Target, chromosomal protein MC1: SNTRNFVLRDEEGNEHGVFTGKQPRQAALKAANRGDGTKSNPDVIRLRERGTKKVHVFKAWKEMVEAPKNRPDWMPEKISKPFVKKEKIEKIE

Starting binder, a nanobody (VHH): EVQLVESGGGLVQTGDSLRLSCAASGSTSIINSMAWFRQAPGKQRELVARVNKYGNTEYADFAKVRFTISRDTAKQTVYLQMSSLRPEDTAVYYCAVMTILADYWGQGTQVTVSS

Modelled complex:
């Protein structure tokens, strides 16, 4: 299988951990779920693929949505769902 | 990897005020929010208050009037100002930091409010 490694970059360019996965979008969704971005004021998530100078940049937010109709009894009627939108690929130095 | 240093707990009397502090260090640039939780004996841990990196706050119903959460961004320190304390506020208070990668928890500080 294709496994890729993505490093989280902060606004100052410091790197803070590694997400392993097939797609950078998966890491961005996890970050969105853990954050407090809104559609009107989204978080910015920067993921550099290890071994490259390419940084994937996403807007990330959460919205309250209706839970699926067939939800388990323990699940509330509305749940928080993460969203991301790919903005660009930046190249570093 | 975020390190947390809590302070400010103790024994006080009904009606007193108390301020809890929690300083974060390490990977602080990825912190999304800082919060206080509490756990009384025999009860589940519950949110007291949370503040995110944009300054938005969330309070439990019991805390809305009497407690204030604040954050010093330069020091990466969160405070909980507790006023008009009651015996039912007796609990271990936990500092929590939620980052993009993981949550981090303090060791907890005991607050005891006597009659």
């Amino acid at each position: 299988s294709n496994t890729r490694n993505f490093v989280l970059r902060d606004e100052e360019g410091n790197e803070h951990g590694v997400f392993t996965g097939k797609q950078p979008r998966q890491a961005a969704l996890k970050a969105a779920n853990r954050g407090d971005g809104t559609k009107s004021n989204p978080d910015v998530i920067r993921l550099r693929e290890r071994g490259t100078k390419k940084v994937h940049v996403f807007k990330a937010w959460k919205e309250m949505v209706e839970a699926p109709k067939n939800r388990p009894d323990w699940m509330p009627e509305k749940i928080s769902k993460p969203f991301v939108k790919k903005e660009k690929i930046e190249k570093i130095e | 990897e975020v390190q947390l240093v809590e302070s400010g707990g103790g024994l006080v009397q009904t009606g007193d005020s108390l301020r809890l502090s929690c300083a974060a260090s390490g990977s602080t640039s990825i912190i999304n929010s800082m919060a206080w939780f509490r756990q009384a004996p025999g009860k589940q841990r519950e949110l007291v208050a949370r503040v995110n990196k944009y300054g938005n706050t969330e309070y439990a119903d019991f805390a809305k009037v009497r407690f204030t959460i604040s954050r010093d961004t330069a020091k990466q320190t969160v405070y909980l100002q507790m006023s008009s304390l009651r015996p039912e506020d007796t609990a271990v208070y936990y500092c929590a930091v939620m980052t993009i990668l993981a949550d981090y928890w303090g060791q907890g500080t005991q607050v005891t409010v006597s009659s």

Residues are numbered sequentially along each chain, not by an antibody scheme. The site on MC1 combined strand residues Leu8, Asp10, His16, Phe19, Asp43 and Ile45, helix residues Ala31 and Arg34, and nearby loops including Gly35 and Asp36. Every structure and effect described here was predicted by computation, and no binding was measured.

In the starting binder, CDR1 reached target Leu8, Asp10, His16, Arg34 and Gly35, while CDR2 faced target Asp36 and Asp43. CDR3 laid Ile100 and Leu101 against the target's nonpolar side chains and made polar contacts with its Arg34. Each mutant was built from and compared with the parent, the best design up to that point.

The interaction made by the Tyr54→Phe + Thr99→Glu mutant was predicted to be far weaker than the parent's. In the parent, CDR2 Tyr54 hydrogen-bonded to target Asp43, and the backbone of CDR3 Thr99 to target Arg34. Phenylalanine lacks the hydroxyl for the first bond, but the mutant had no reliable placement on the target, and neither change could be singled out.

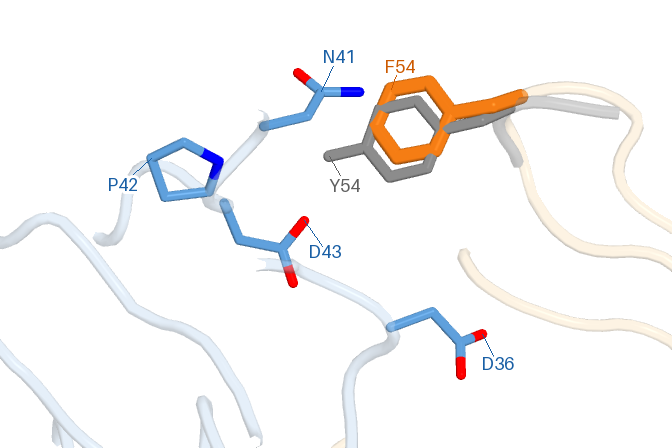
Tyr54→Phe near target Asp36 and Asp43, with the mutant laid onto the parent's pose, the old side chain gray, the new one orange and target residues blue. Throughout, dashed lines are the polar contacts of just the one model drawn; the text goes by what most predictions agree on, which may be fewer bonds.

Following Asn32→Gly + Asp103→Asn, the binder was expected to bind less tightly. CDR1 Asn32 had bonded to the backbone of target Arg34 and rested against Gly35, while CDR3 Asp103 formed a salt bridge with that arginine. Removing one side chain and neutralizing the other plausibly loosened the hold on it, though the model settled on no clear pose.

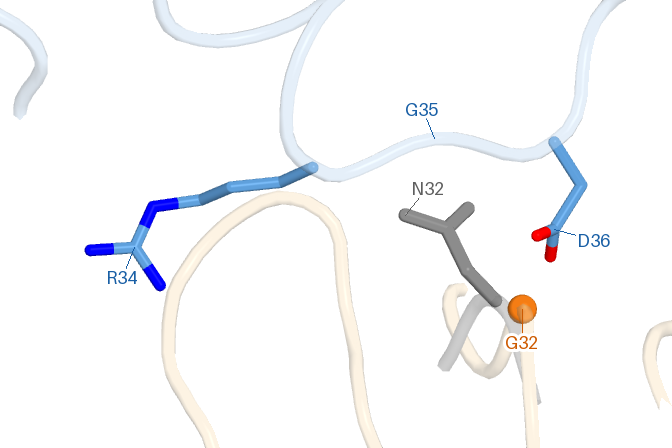
Asn32→Gly beside target Arg34, Gly35 and Asp36.

Asn32→Lys + Tyr54→Gln tended to worsen predicted binding. Lysine put a long, positive side chain where asparagine had met the backbone of target Arg34, and glutamine replaced the ring that presented a hydroxyl to target Asp43. Either could have mattered, and the complex was too uncertain to show new contacts.

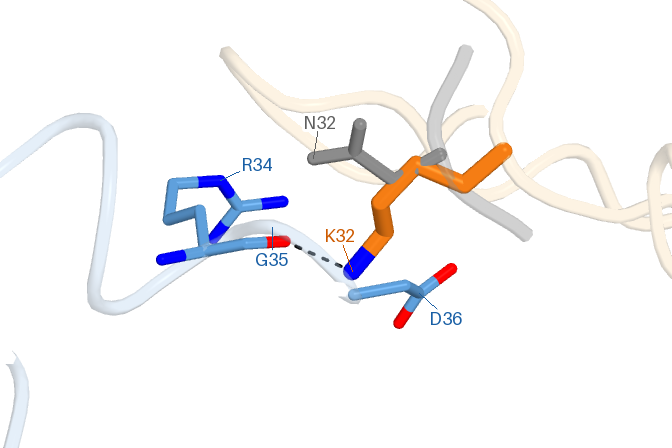
Asn32→Lys beside target Arg34, Gly35 and Asp36.

For Asp103→Arg, the computed effect on binding was a decrease. This lone change replaced the salt-bridge partner of target Arg34 with a like charge, and no dependable pose emerged. Together with the earlier asparagine mutant, it suggested that the position benefits from a negative charge.

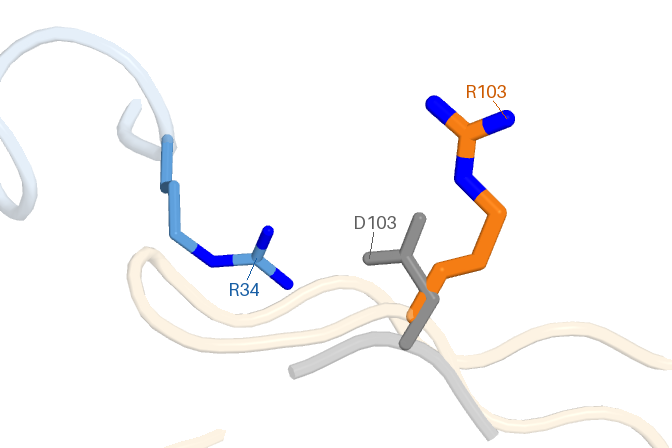
Asp103→Arg near target Arg34, with the mutant laid onto the parent's pose.

The Ser27→Gly + Asn32→Asp mutant lost much of the parent's predicted strength. CDR1 Ser27 had only grazed target His16. Aspartate resembles Asn32 in shape, but cannot donate a hydrogen bond to the backbone of target Arg34 and brings negative charge near target Asp36. That explanation remained tentative, since glycine could also have loosened the loop and the binder's position was unresolved.

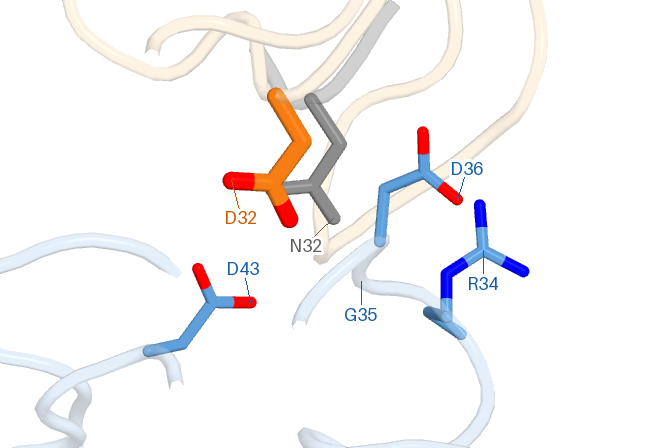
Asn32→Asp with target Arg34, Gly35, Asp36 and Asp43.

With Ile100→Tyr, the binder was predicted to bind far more tightly. Isoleucine at this CDR3 position had lain against target Leu8 and Ala31, with its backbone bonded to target Arg34. Tyrosine kept all of this, extended the packing to target Gly35 and Ile45, and hydrogen-bonded to target Asp43. The ring apparently filled a nonpolar recess while its hydroxyl reached an acidic partner at the edge. This mutant became the parent.

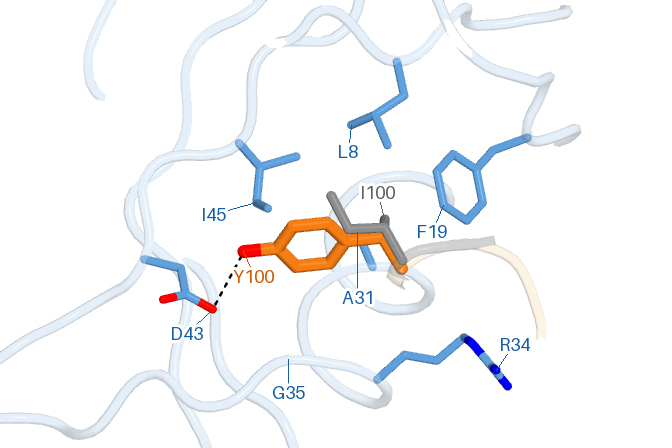
Ile100→Tyr among target Leu8, Phe19, Ala31, Arg34, Gly35, Asp43 and Ile45.

Tyr54→Leu + Ala102→Trp sharply worsened modelled binding. Leucine preserved the tyrosine's contact with target Asp36 but lost its hydrogen bond to Asp43, although binder Tyr100 now leaned on that residue. In CDR3, Trp102 kept alanine's backbone bond to target Arg34 and gained nothing for its bulk. The missing hydroxyl and the awkward size were both plausible costs.

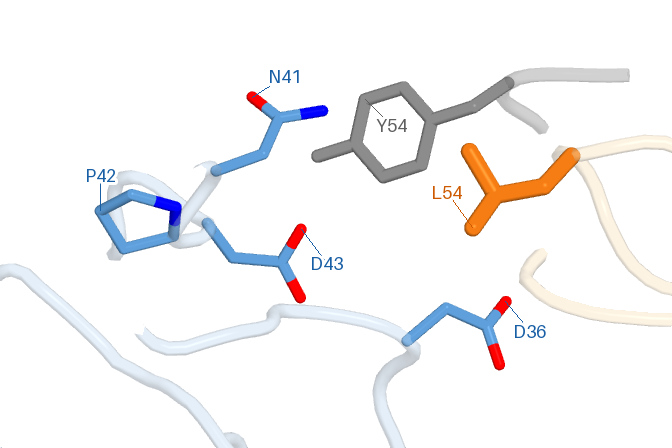
Tyr54→Leu near target Asp36, Asn41, Pro42 and Asp43.

The predicted result of Ser33→Tyr + Tyr100→Pro was a drop in binding. CDR1 Ser33 had scarcely reached target Asp36, whereas tyrosine pressed against it and made a hydrogen bond. Pro100 retained contact with target Leu8, Ala31, Ile45 and Arg34, but lost Gly35 and the bond to Asp43. Among other rearrangements, binder Ser29 lost its bond to target His16. The gains around target Asp36 apparently did not offset these losses.

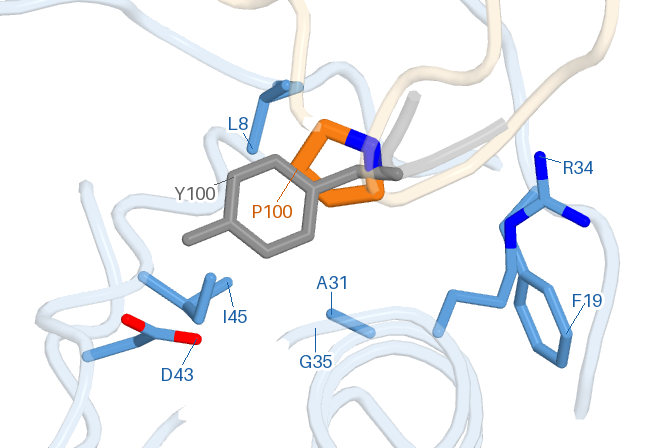
Tyr100→Pro among target Leu8, Ala31, Arg34, Gly35, Asp43 and Ile45.

The interaction of the Asn32→Arg + Asn52→Tyr mutant was computed to be much weaker than the parent's. Asn32 had bonded to the backbone of target Arg34, and CDR2 Asn52 had sat against target Asp36. Both replacements were considerably larger and may have crowded this stretch of the target, but no trustworthy pose was available to confirm it.

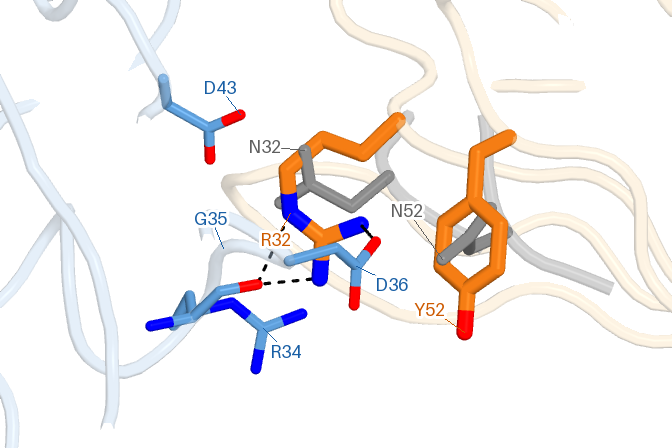
Asn32→Arg + Asn52→Tyr near target Arg34, Gly35, Asp36 and Asp43.

After Met98→Ser + Leu101→Phe, the binder was expected to hold the target more tightly. Both positions lie in CDR3. Methionine had made no consistent contact, while serine hydrogen-bonded to target Arg34. Phenylalanine kept leucine's contacts with target His16, Gly17 and Phe19 and added Leu8 and Val18, as a broad ring lying across a strand surface might. CDR1 gave up some contact with target His16 and Leu8. The changes were carried forward together, with their separate contributions unknown.

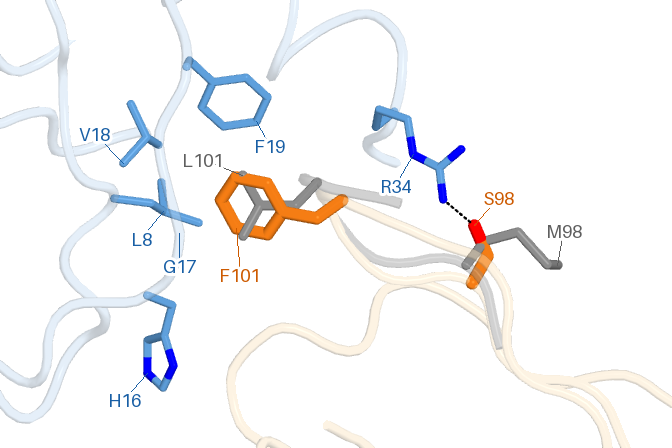
Leu101→Phe + Met98→Ser with target Leu8, His16, Gly17, Val18, Phe19 and Arg34.

Ser33→Glu + Ser98→His tended to improve predicted binding. Histidine exchanged serine's hydrogen bond to target Arg34 for one to that residue's backbone, and also packed against it. Glu33, like the serine before it, was only marginally in touch with target Asp36, though binder Asn32 and Lys53 gained contacts there. Histidine offered the more visible explanation, but was not tested alone. Both changes passed into the new parent.

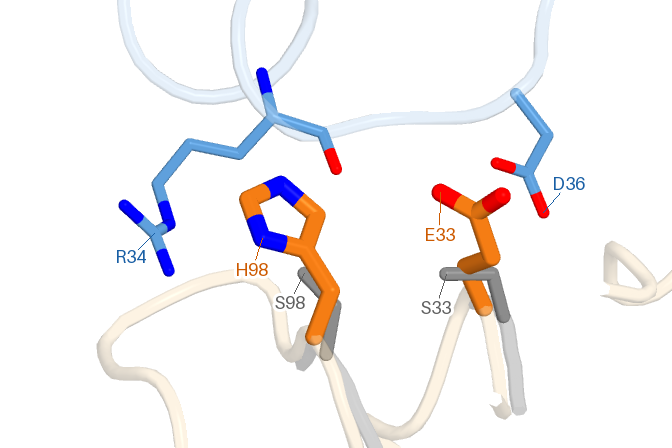
Ser98→His + Ser33→Glu beside target Arg34 and Asp36.

For His98→Phe + Thr99→Ile, the model gave a large decrease in binding. Phenylalanine could not make histidine's hydrogen bond and only brushed target Arg34. Ile99 lost threonine's backbone bond to that arginine and touched target His16 instead. The binder shifted, and its Ser29 lost contacts with target Asp10 and His16. This polar pair may have helped keep the loops in register.

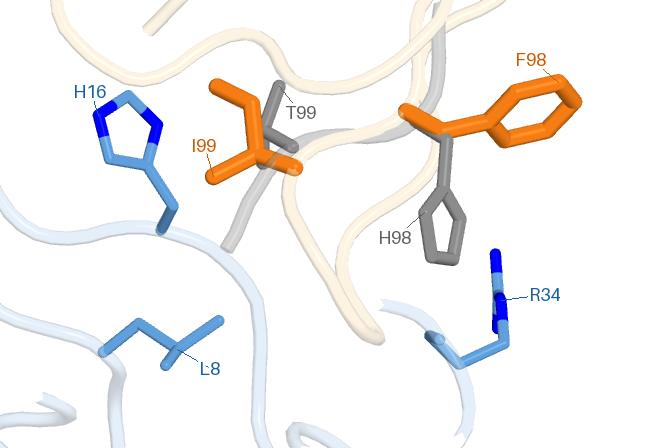
His98→Phe + Thr99→Ile near target Leu8, His16 and Arg34, with the parent laid onto the mutant's pose.

The Ile30→Leu + Thr99→Asp mutant fell far below the parent in predicted strength. In CDR1, leucine kept isoleucine's contact with target His16 and added Leu8, while Asp99 preserved the backbone bond to target Arg34. The contacts did not explain the loss. Every replacement of Thr99 had fared badly, but always alongside another change.

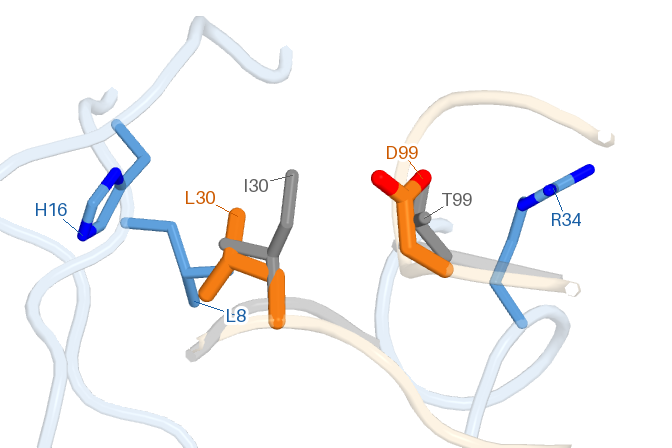
Ile30→Leu + Thr99→Asp near target Leu8, His16 and Arg34.

Following Glu33→Asp + Tyr100→Met, the binder was predicted to bind much less tightly. Glu33 had made little contact, whereas Tyr100 had nestled among target Leu8, Phe19, Ala31 and Ile45 and bonded to Asp43. Methionine offers neither a flat ring nor a hydroxyl, making it the likelier cause, although the changes were not separated and the pose was uncertain.

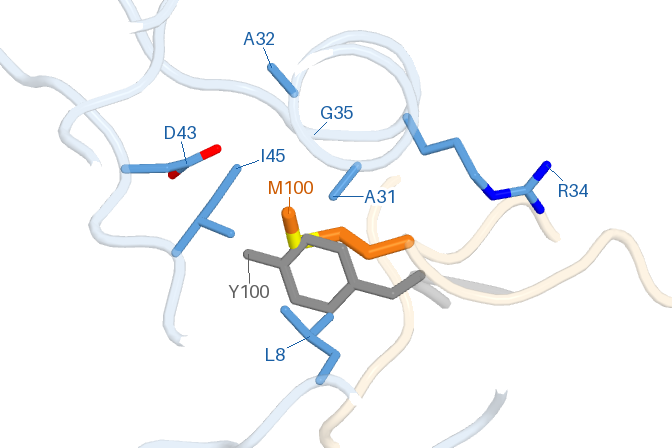
Tyr100→Met with target Leu8, Ala31, Ala32, Arg34, Gly35, Asp43 and Ile45.

Asn32→Trp greatly worsened computed binding. Tryptophan still bonded to the backbone of target Arg34, and broadened asparagine's packing on Asp36 to include Arg34 and Gly35. However, binder Lys53 and Tyr54 lost their contacts with target Asp36, suggesting that the large ring displaced CDR2. Across all the replacements tried here, the position seemed to need asparagine's combination of modest size and a neutral hydrogen-bond donor.

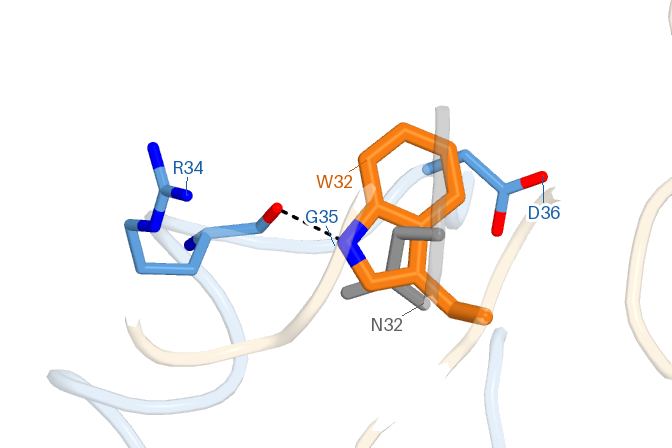
Asn32→Trp beside target Arg34, Gly35 and Asp36.

The modelled effect of Lys53→Asn was a decline in binding. This CDR2 lysine had formed a salt bridge with target Asp43, lain against Asp36 and bonded to it through its own backbone. The shorter, neutral asparagine held no lasting contact, and the bonds from binder Tyr100 to target Asp43 and binder Ala102 to target Arg34 also disappeared. Both reach and positive charge probably suited this acidic patch.

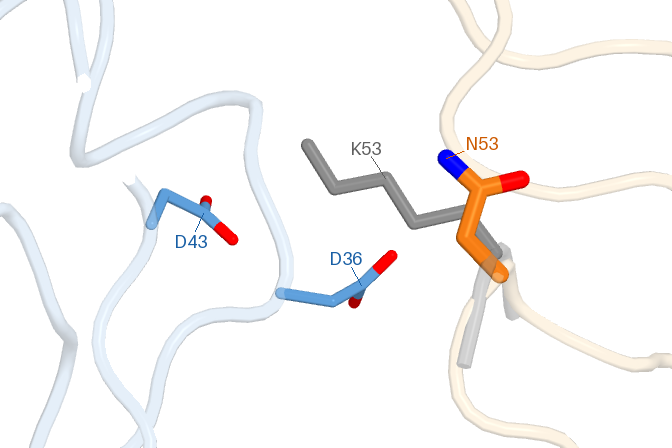
Lys53→Asn near target Asp36 and Asp43.

The interaction made by the Ser27→Glu + Glu58→Asp mutant gained predicted strength over the parent. Where serine had hardly met target His16, the longer glutamate lay against it and formed a hydrogen bond. CDR2 position 58 had no steady target contact before or after, while binder His98 gained a further bond to target Arg34. Glu27 was the more direct explanation, though it was not isolated, and both changes were kept.

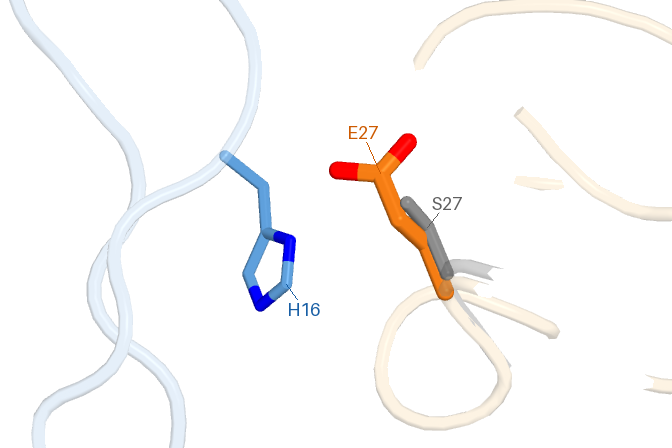
Ser27→Glu beside target His16.

That mutant was the best design overall, with a confidently modelled interface and predicted binding far stronger than at the start. It carried Ser27→Glu + Ser33→Glu + Glu58→Asp + Met98→His + Ile100→Tyr + Leu101→Phe.

Final binder: EVQLVESGGGLVQTGDSLRLSCAASGETSIINEMAWFRQAPGKQRELVARVNKYGNTDYADFAKVRFTISRDTAKQTVYLQMSSLRPEDTAVYYCAVHTYFADYWGQGTQVTVSS

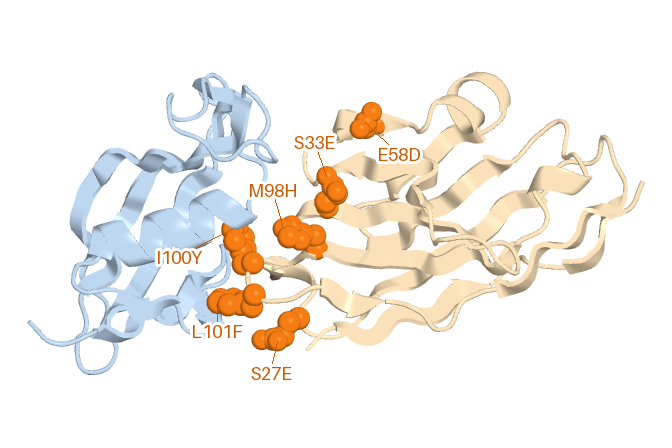
The whole final complex, with the target pale blue, the binder pale orange and the side chains that differ from the start shown as orange spheres.

The predictions favored an aromatic CDR3 core surrounded by well-placed polar groups. Binder position 100 was best served by tyrosine, whose ring packed among target Leu8, Phe19, Ala31 and Ile45 while its hydroxyl reached Asp43. This was the only gain traced to a single change. Phenylalanine at 101 covered the adjoining target surface from His16 to Phe19. Target Arg34 was held by the binder's Asn32, His98, acidic Asp103 and CDR3 backbone. Target Asp36 and Asp43 suited a long cation at binder position 53 and, less certainly, a tyrosine at 54, while binder Glu27 and Ser29 provided hydrogen bonds to target His16.

The predictions argued against bulk at binder position 32, a positive charge at 103 and a short, neutral residue at 53. Paired changes also advised caution in replacing Tyr54, Thr99 or Tyr100, or enlarging Ala102. Glu33 and Asp58 had no demonstrated benefit of their own, and Glu33 ended close to the like charge of target Asp36. Extra contacts did not ensure stronger predicted binding, particularly when they came at the expense of a neighboring loop's hold on the target.